Reshaping a Minibinder Against a Serine/Threonine Protein Kinase

A tryptophan in a loop offered the broadest ring surface at the binding site on this target, a protein annotated as a serine/threonine protein kinase, or possibly one domain of it. Elsewhere in the site, arginines and acidic residues accompanied a strand bearing isoleucines and an alanine. A 75-residue minibinder met this surface with its second and third helices. Every structure and binding outcome below was computed, and none was measured.

Target sequence: MKLSQHFSRQEFACRCGCSQDTVDAELISVLEALHSAFNHQRIIIASGNRCMAHNASTGGVRTSQHLNSKAADIRIDRINPAAVATKLEELYPNQYGIGRYKNWTHIDVRASKARWER

Starting binder: QNYNIRIFERLLRRVRDPRFREMVENILDYVRRRRATRSPAERAELSQKIAAAMEMALDYAEGLPPEARRLLRAA

Modelled complex:
Amino acid sequence: MKLSQHFSRQEFACRCGCSQDTVDAELISVLEALHSAFNHQRIIIASGNRCMAHNASTGGVRTSQHLNSKAADIRIDRINPAAVATKLEELYPNQYGIGRYKNWTHIDVRASKARWER
Amino acid sequence: QNYNIRIFERLLRRVRDPRFREMVENILDYVRRRRATRSPAERAELSQKIAAAMEMALDYAEGLPPEARRLLRAA
Repeated sequence: MKLSQHFSRQEFACRCGCSQDTVDAELISVLEALHSAFNHQRIIIASGNRCMAHNASTGGVRTSQHLNSKAADIRIDRINPAAVATKLEELYPNQYGIGRYKNWTHIDVRASKARWER
Repeated sequence: QNYNIRIFERLLRRVRDPRFREMVENILDYVRRRRATRSPAERAELSQKIAAAMEMALDYAEGLPPEARRLLRAA
């Protein structure tokens, strides 16, 4: 089922096999804006929704936005994860959670600004 | 390109890193959906997403035992 021009609901499903696949519409809007900003390079949802059990198995904190369908860990084809995070910070300098990781970028649509690097 | 699902299943049995396992499950979902669809447009889209997801997994696997990358490349 398509949620937007470039994203389907199934791409956000919890990977433990429970098939929990809800996703916040604001997150979809952010991902579509990012898609446009990188000239339509493919965005991969490496991790979307996480059920409580899956979140625990991956070492996620109990307040993880992946539990609330508000987060995605993403990669953009041929784009360095740091450049993705920088673009998100440019688009949303005072909004959202943005996490910098070696192999992906974390984005979530939480109510307040958060920035971190791991 | 045809992907060997049994190799991805072997990766899931052998590699315990939870983030890598998420990446492999994501690839498997795309591969299974590509096999199931008759839409040429959807097949093309899924093929591009599989290639990008494979590149991500290969990059991540540099921090894992060499078997992870070897099996990914064999898939």

Each candidate carried changes to the running best, initially the starting binder.

The first candidate was E45->M/Q48->M, in the binder's third helix. E45 formed a salt bridge with target R42, while Q48 hydrogen-bonded to that arginine and lay against it. Against the running best, the predicted binding advantage went heavily to the running best. The variant could not be placed reliably, perhaps because R42 was left without a polar partner.

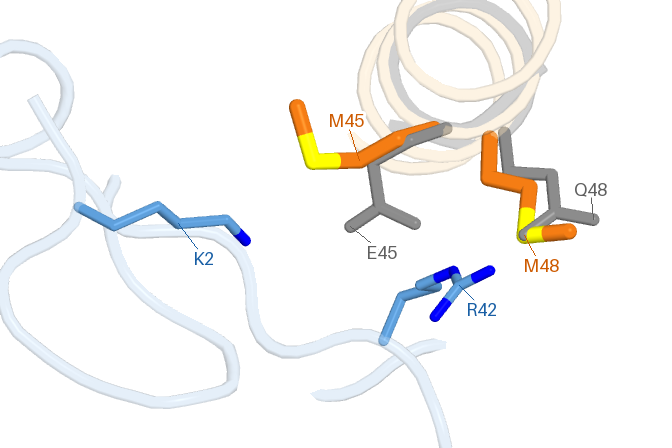
E45->M/Q48->M near target K2 and R42, with old side chains in gray, new ones in orange and target residues in blue. These views use one predicted model apiece and draw its polar contacts as dashes; only those that persist from model to model count as bonds in the text.

In the second helix, E25->D/Y30->Q altered a glutamate resting against target R15 and a tyrosine hydrogen-bonded to target E11. With these changes, predicted binding weakened sharply. No dependable arrangement emerged, and the shorter side chains may have fallen short of their partners.

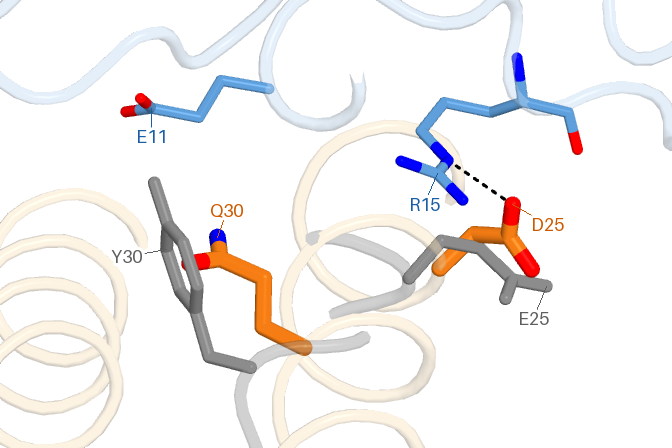
E25->D/Y30->Q with target E11 and R15.

Next came R19->L/K49->V. Binder R19, in the second helix, paired with target D73 and lay on W104, the loop tryptophan, close to the like-charged R50. Binder K49, in the third, paired with target E11 and touched I44. Tested against the target, this variant showed a large loss in predicted affinity. Its position was uncertain, plausibly because neither replacement could form a salt bridge.

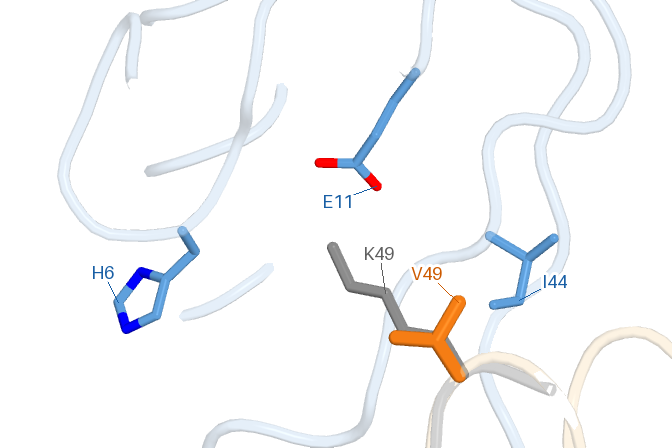
K49->V with target H6, E11 and I44.

Y30->N/E45->Q replaced the binder's hydrogen-bond partner for target E11 and its charged partner for target R42. In modelled binding, the running best came out far ahead. The complex was poorly defined. Asparagine lacks tyrosine's reach and glutamine lacks glutamate's charge, and either could have mattered.

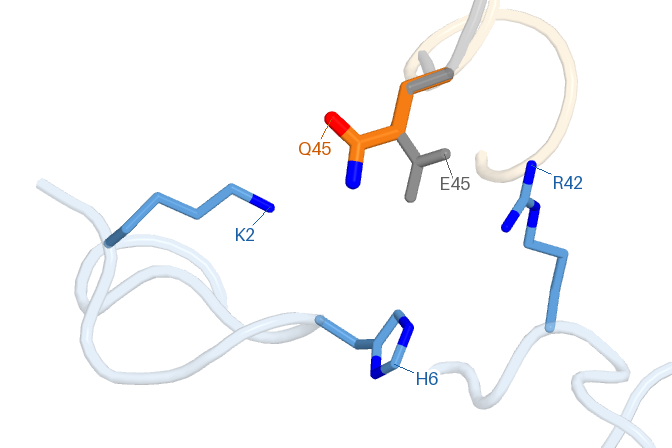
E45->Q with target K2, H6 and R42.

R19->I/M56->F changed the arginine paired with target D73 and a third-helix methionine nestled against target A46, R75 and W104. With this pair, computed binding fell steeply. No trustworthy pose remained. Isoleucine gave up the charge, and a rigid ring may have fitted less well than flexible methionine.

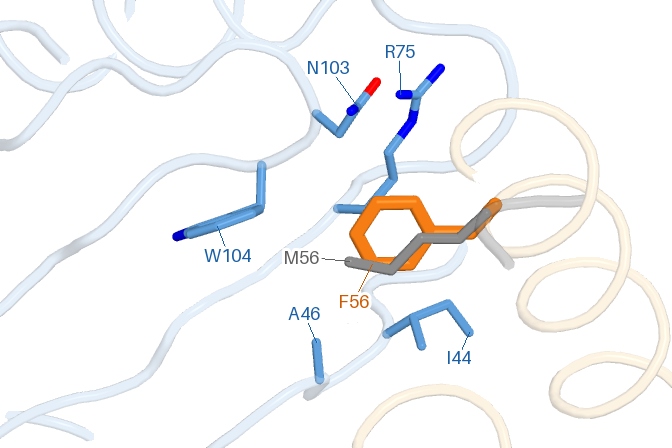
M56->F with target I44, A46, R75 and W104.

E22->D/E45->Q again involved the partner of target R42. Binder E22, in the second helix, formed a salt bridge with target R50, hydrogen-bonded to S47 and H54, and touched R15 and S47. The variant registered a major drop in predicted affinity and lacked a convincing placement. Aspartate may have been too short for that network, though neutralizing E45 could also explain the result.

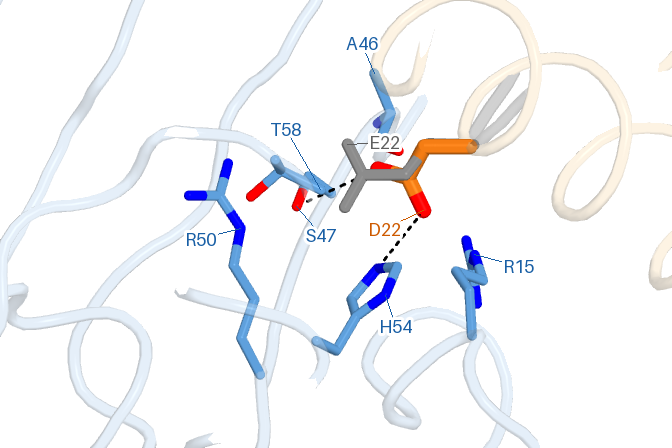
E22->D with target R15, S47, R50 and H54.

P18->F/A52->N replaced a second-helix proline touching target T58 and a third-helix alanine set against target I44 and D77. The predicted binding comparison strongly favored the running best. The model could not settle the variant on the site, possibly because larger side chains crowded these close contacts.

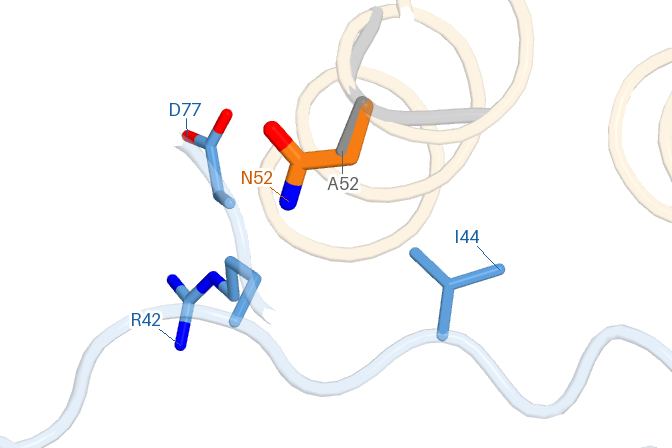
A52->N with target R42, I44 and D77.

E22->H/K49->R changed the binder's salt-bridge partners for target R50 and E11. With these changes, binding was predicted to weaken greatly. The docking was unreliable. Arginine retained lysine's charge, so histidine's missing negative charge was the more obvious suspect, though it was not tested alone.

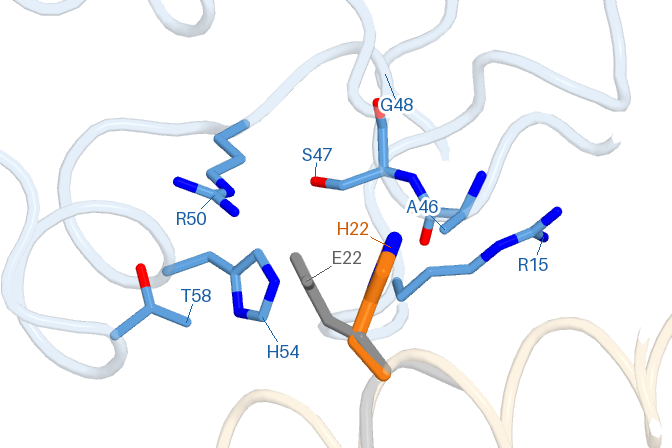
E22->H with target R15, S47, R50 and H54.

E45->G/A52->M involved the glutamate facing target R42 and the alanine beside target I44 and D77. Against the target, this variant suffered a steep loss in computed affinity. No clear binding mode appeared. Glycine removed the salt bridge and tends to loosen helices, while methionine may have needed too much room.

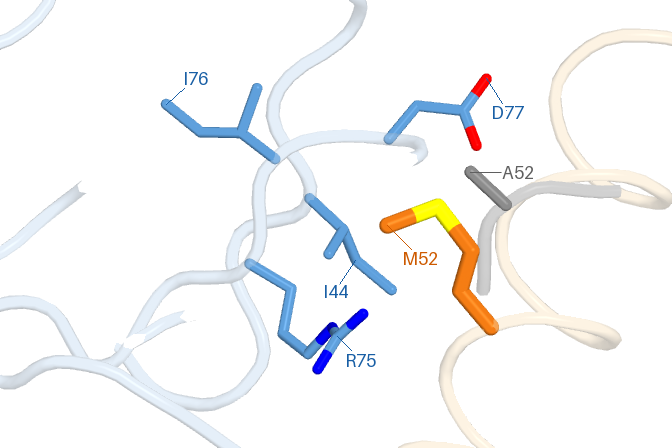
A52->M with target I44, R75 and D77.

P18->L/A52->F returned to the small binder residues touching target T58 and the I44 and D77 pair. For predicted binding, the running best held a wide advantage. The variant's placement was doubtful, again suggesting that added bulk fitted poorly at one or both positions.

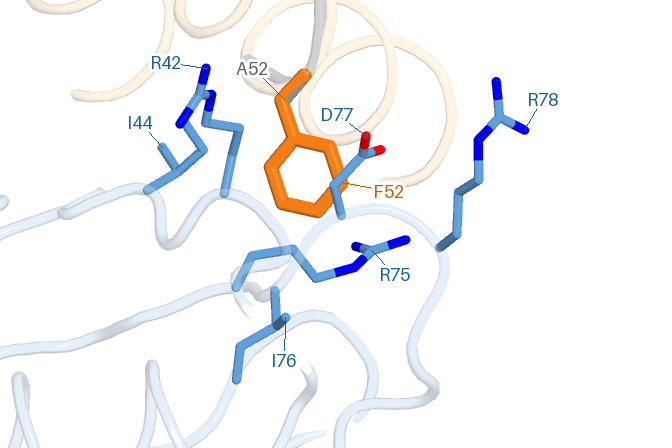
A52->F with target R42, I44, R75 and D77.

R19->M/R33->K changed the arginine paired with target D73 and a second-helix arginine leaning on target Q10. With these changes, modelled binding deteriorated badly, and no credible complex formed. Like leucine and isoleucine before it, methionine at 19 could not pair with D73, a possible common cause.

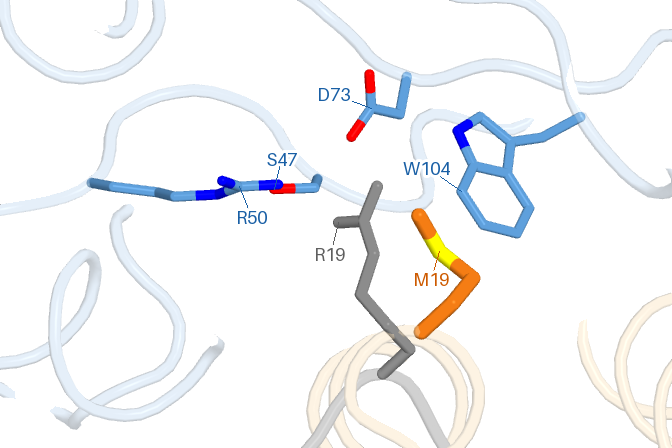
R19->M with target R50, D73 and W104.

R33->A/Q48->M altered the arginine against target Q10 and the glutamine hydrogen-bonded to target R42. This variant showed a large gain in predicted affinity and became the running best. Binder A33 had no lasting contact, while M48 lay along R42 without the hydrogen bond. Binder D29 let go of target Q10, and a hydrogen bond to the backbone of target I45 passed from binder N26 to Y30.

Methionine may have suited the hydrocarbon stretch of R42, and alanine favors helices, but neither change could be credited alone. Since Q48->M also appeared in the first candidate, that earlier loss probably owed more to replacing E45.

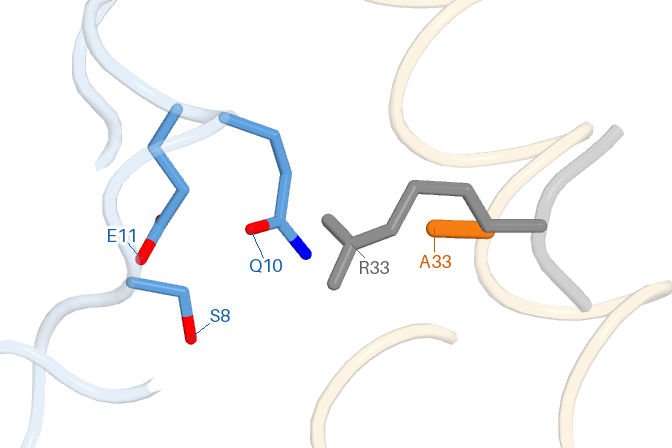
R33->A with target S8, Q10 and E11.

On this new background, P18->N/Y60->D replaced the proline beside target T58 and a third-helix tyrosine lying on target N103 and W104. The predicted binding advantage lay overwhelmingly with the running best. The variant found no reliable position, perhaps because small polar groups could not reproduce the packing of those rings.

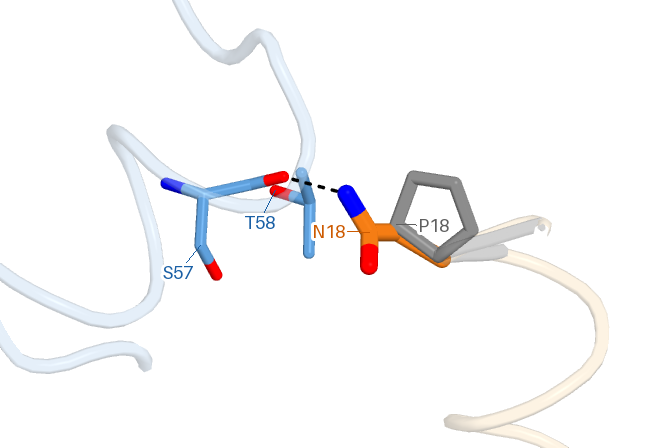
P18->N with target S57 and T58.

E25->V/N26->V changed neighbors in the second helix. Both touched target R15, and N26 also hydrogen-bonded to it and contacted target A46. With these changes, predicted binding improved greatly, and the variant became the running best. Both valines rested on R15, and V26 kept the contact with A46.

The hydrogen bond to R15 disappeared, as did binder D29's salt bridge to it, binder Y30's bond to the target I45 backbone and binder E22's packing against target S47. Nonpolar cover for the stem of R15 and for A46 may have outweighed these losses. That would also fit the earlier result with aspartate at 25, although neither valine was tested separately.

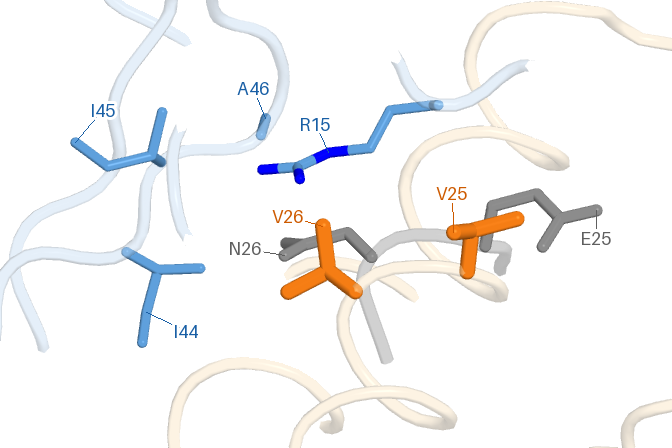
E25->V/N26->V with target R15, I44, I45 and A46.

E22->W/M56->K altered the glutamate bonded to target S47, R50 and H54, and the methionine now resting on target I44, A46 and R75. This variant showed a severe loss in expected affinity, with no well-defined pose. Tryptophan could not reproduce the polar network, and lysine would have brought positive charge near R75, so either may have contributed.

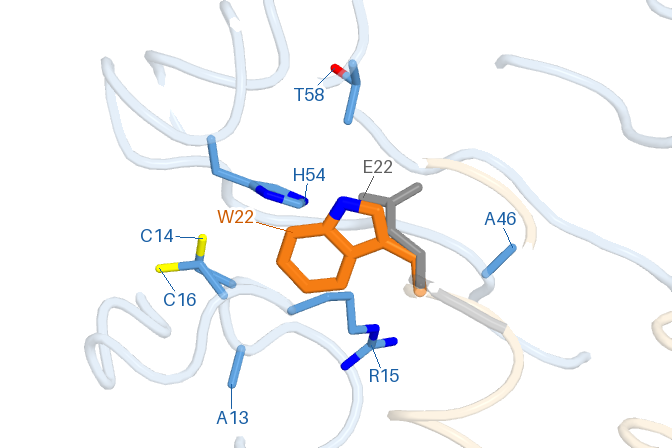
E22->W with target R15, A46, H54 and T58.

R19->N/Y60->R changed the arginine that paired with target D73 and touched T58 and W104, along with the tyrosine on target N103 and W104. In predicted binding, the advantage went to the running best. The binder shifted, leaving N19 only grazing target N103, while R60 hydrogen-bonded to N103 but sat near the like-charged target R75.

Binder D29 regained target R15 and Y30 regained the target I45 backbone, but P18 left target S57 and T58, and E22 stopped packing on R15. The recovered bonds apparently could not offset the repulsion and the lost contacts with D73 and W104.

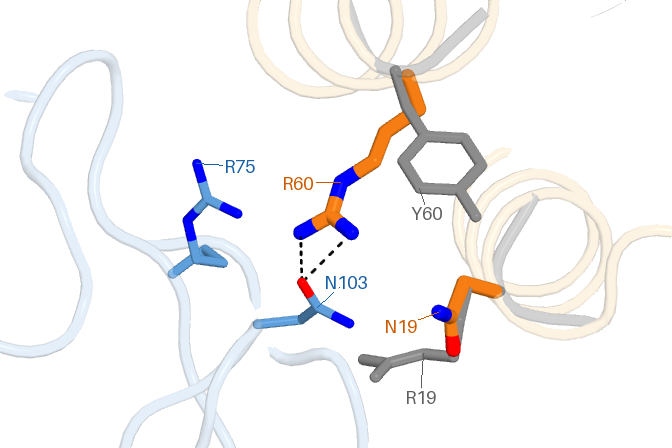
R19->N/Y60->R with target R75 and N103.

The best design overall carried E25->V/N26->V/R33->A/Q48->M. Its interface was confidently modelled, and its predicted binding far surpassed that of the starting binder.

Final binder: QNYNIRIFERLLRRVRDPRFREMVVVILDYVRARRATRSPAERAELSMKIAAAMEMALDYAEGLPPEARRLLRAA

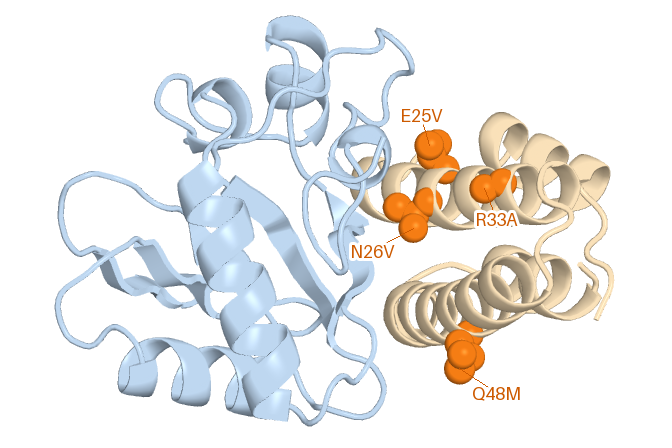
The final complex, with the target in pale blue, the binder in pale orange and side chains that differ from the start as orange spheres.

For this target, the predictions favored a binder combining charged anchors with nonpolar packing. The anchors were binder R19 to target D73, E22 to R50 with hydrogen bonds to S47 and H54, E45 to R42, and K49 to E11. Binder Y30 also hydrogen-bonded to target E11, and D59, which was never varied, paired with target R75. For packing, the favored design placed valines at 25 and 26 against target R15, methionine at 48 along R42, methionine at 56 over I44 and A46, and M23 and Y60 on W104. Position 33 needed no long side chain.

The predictions argued against neutralizing or shortening the anchors, enlarging binder P18 or A52, giving up the rings of Y30 or Y60, and placing positive charge near target R75. Because changes always came in pairs, these preferences remained inferences about individual positions.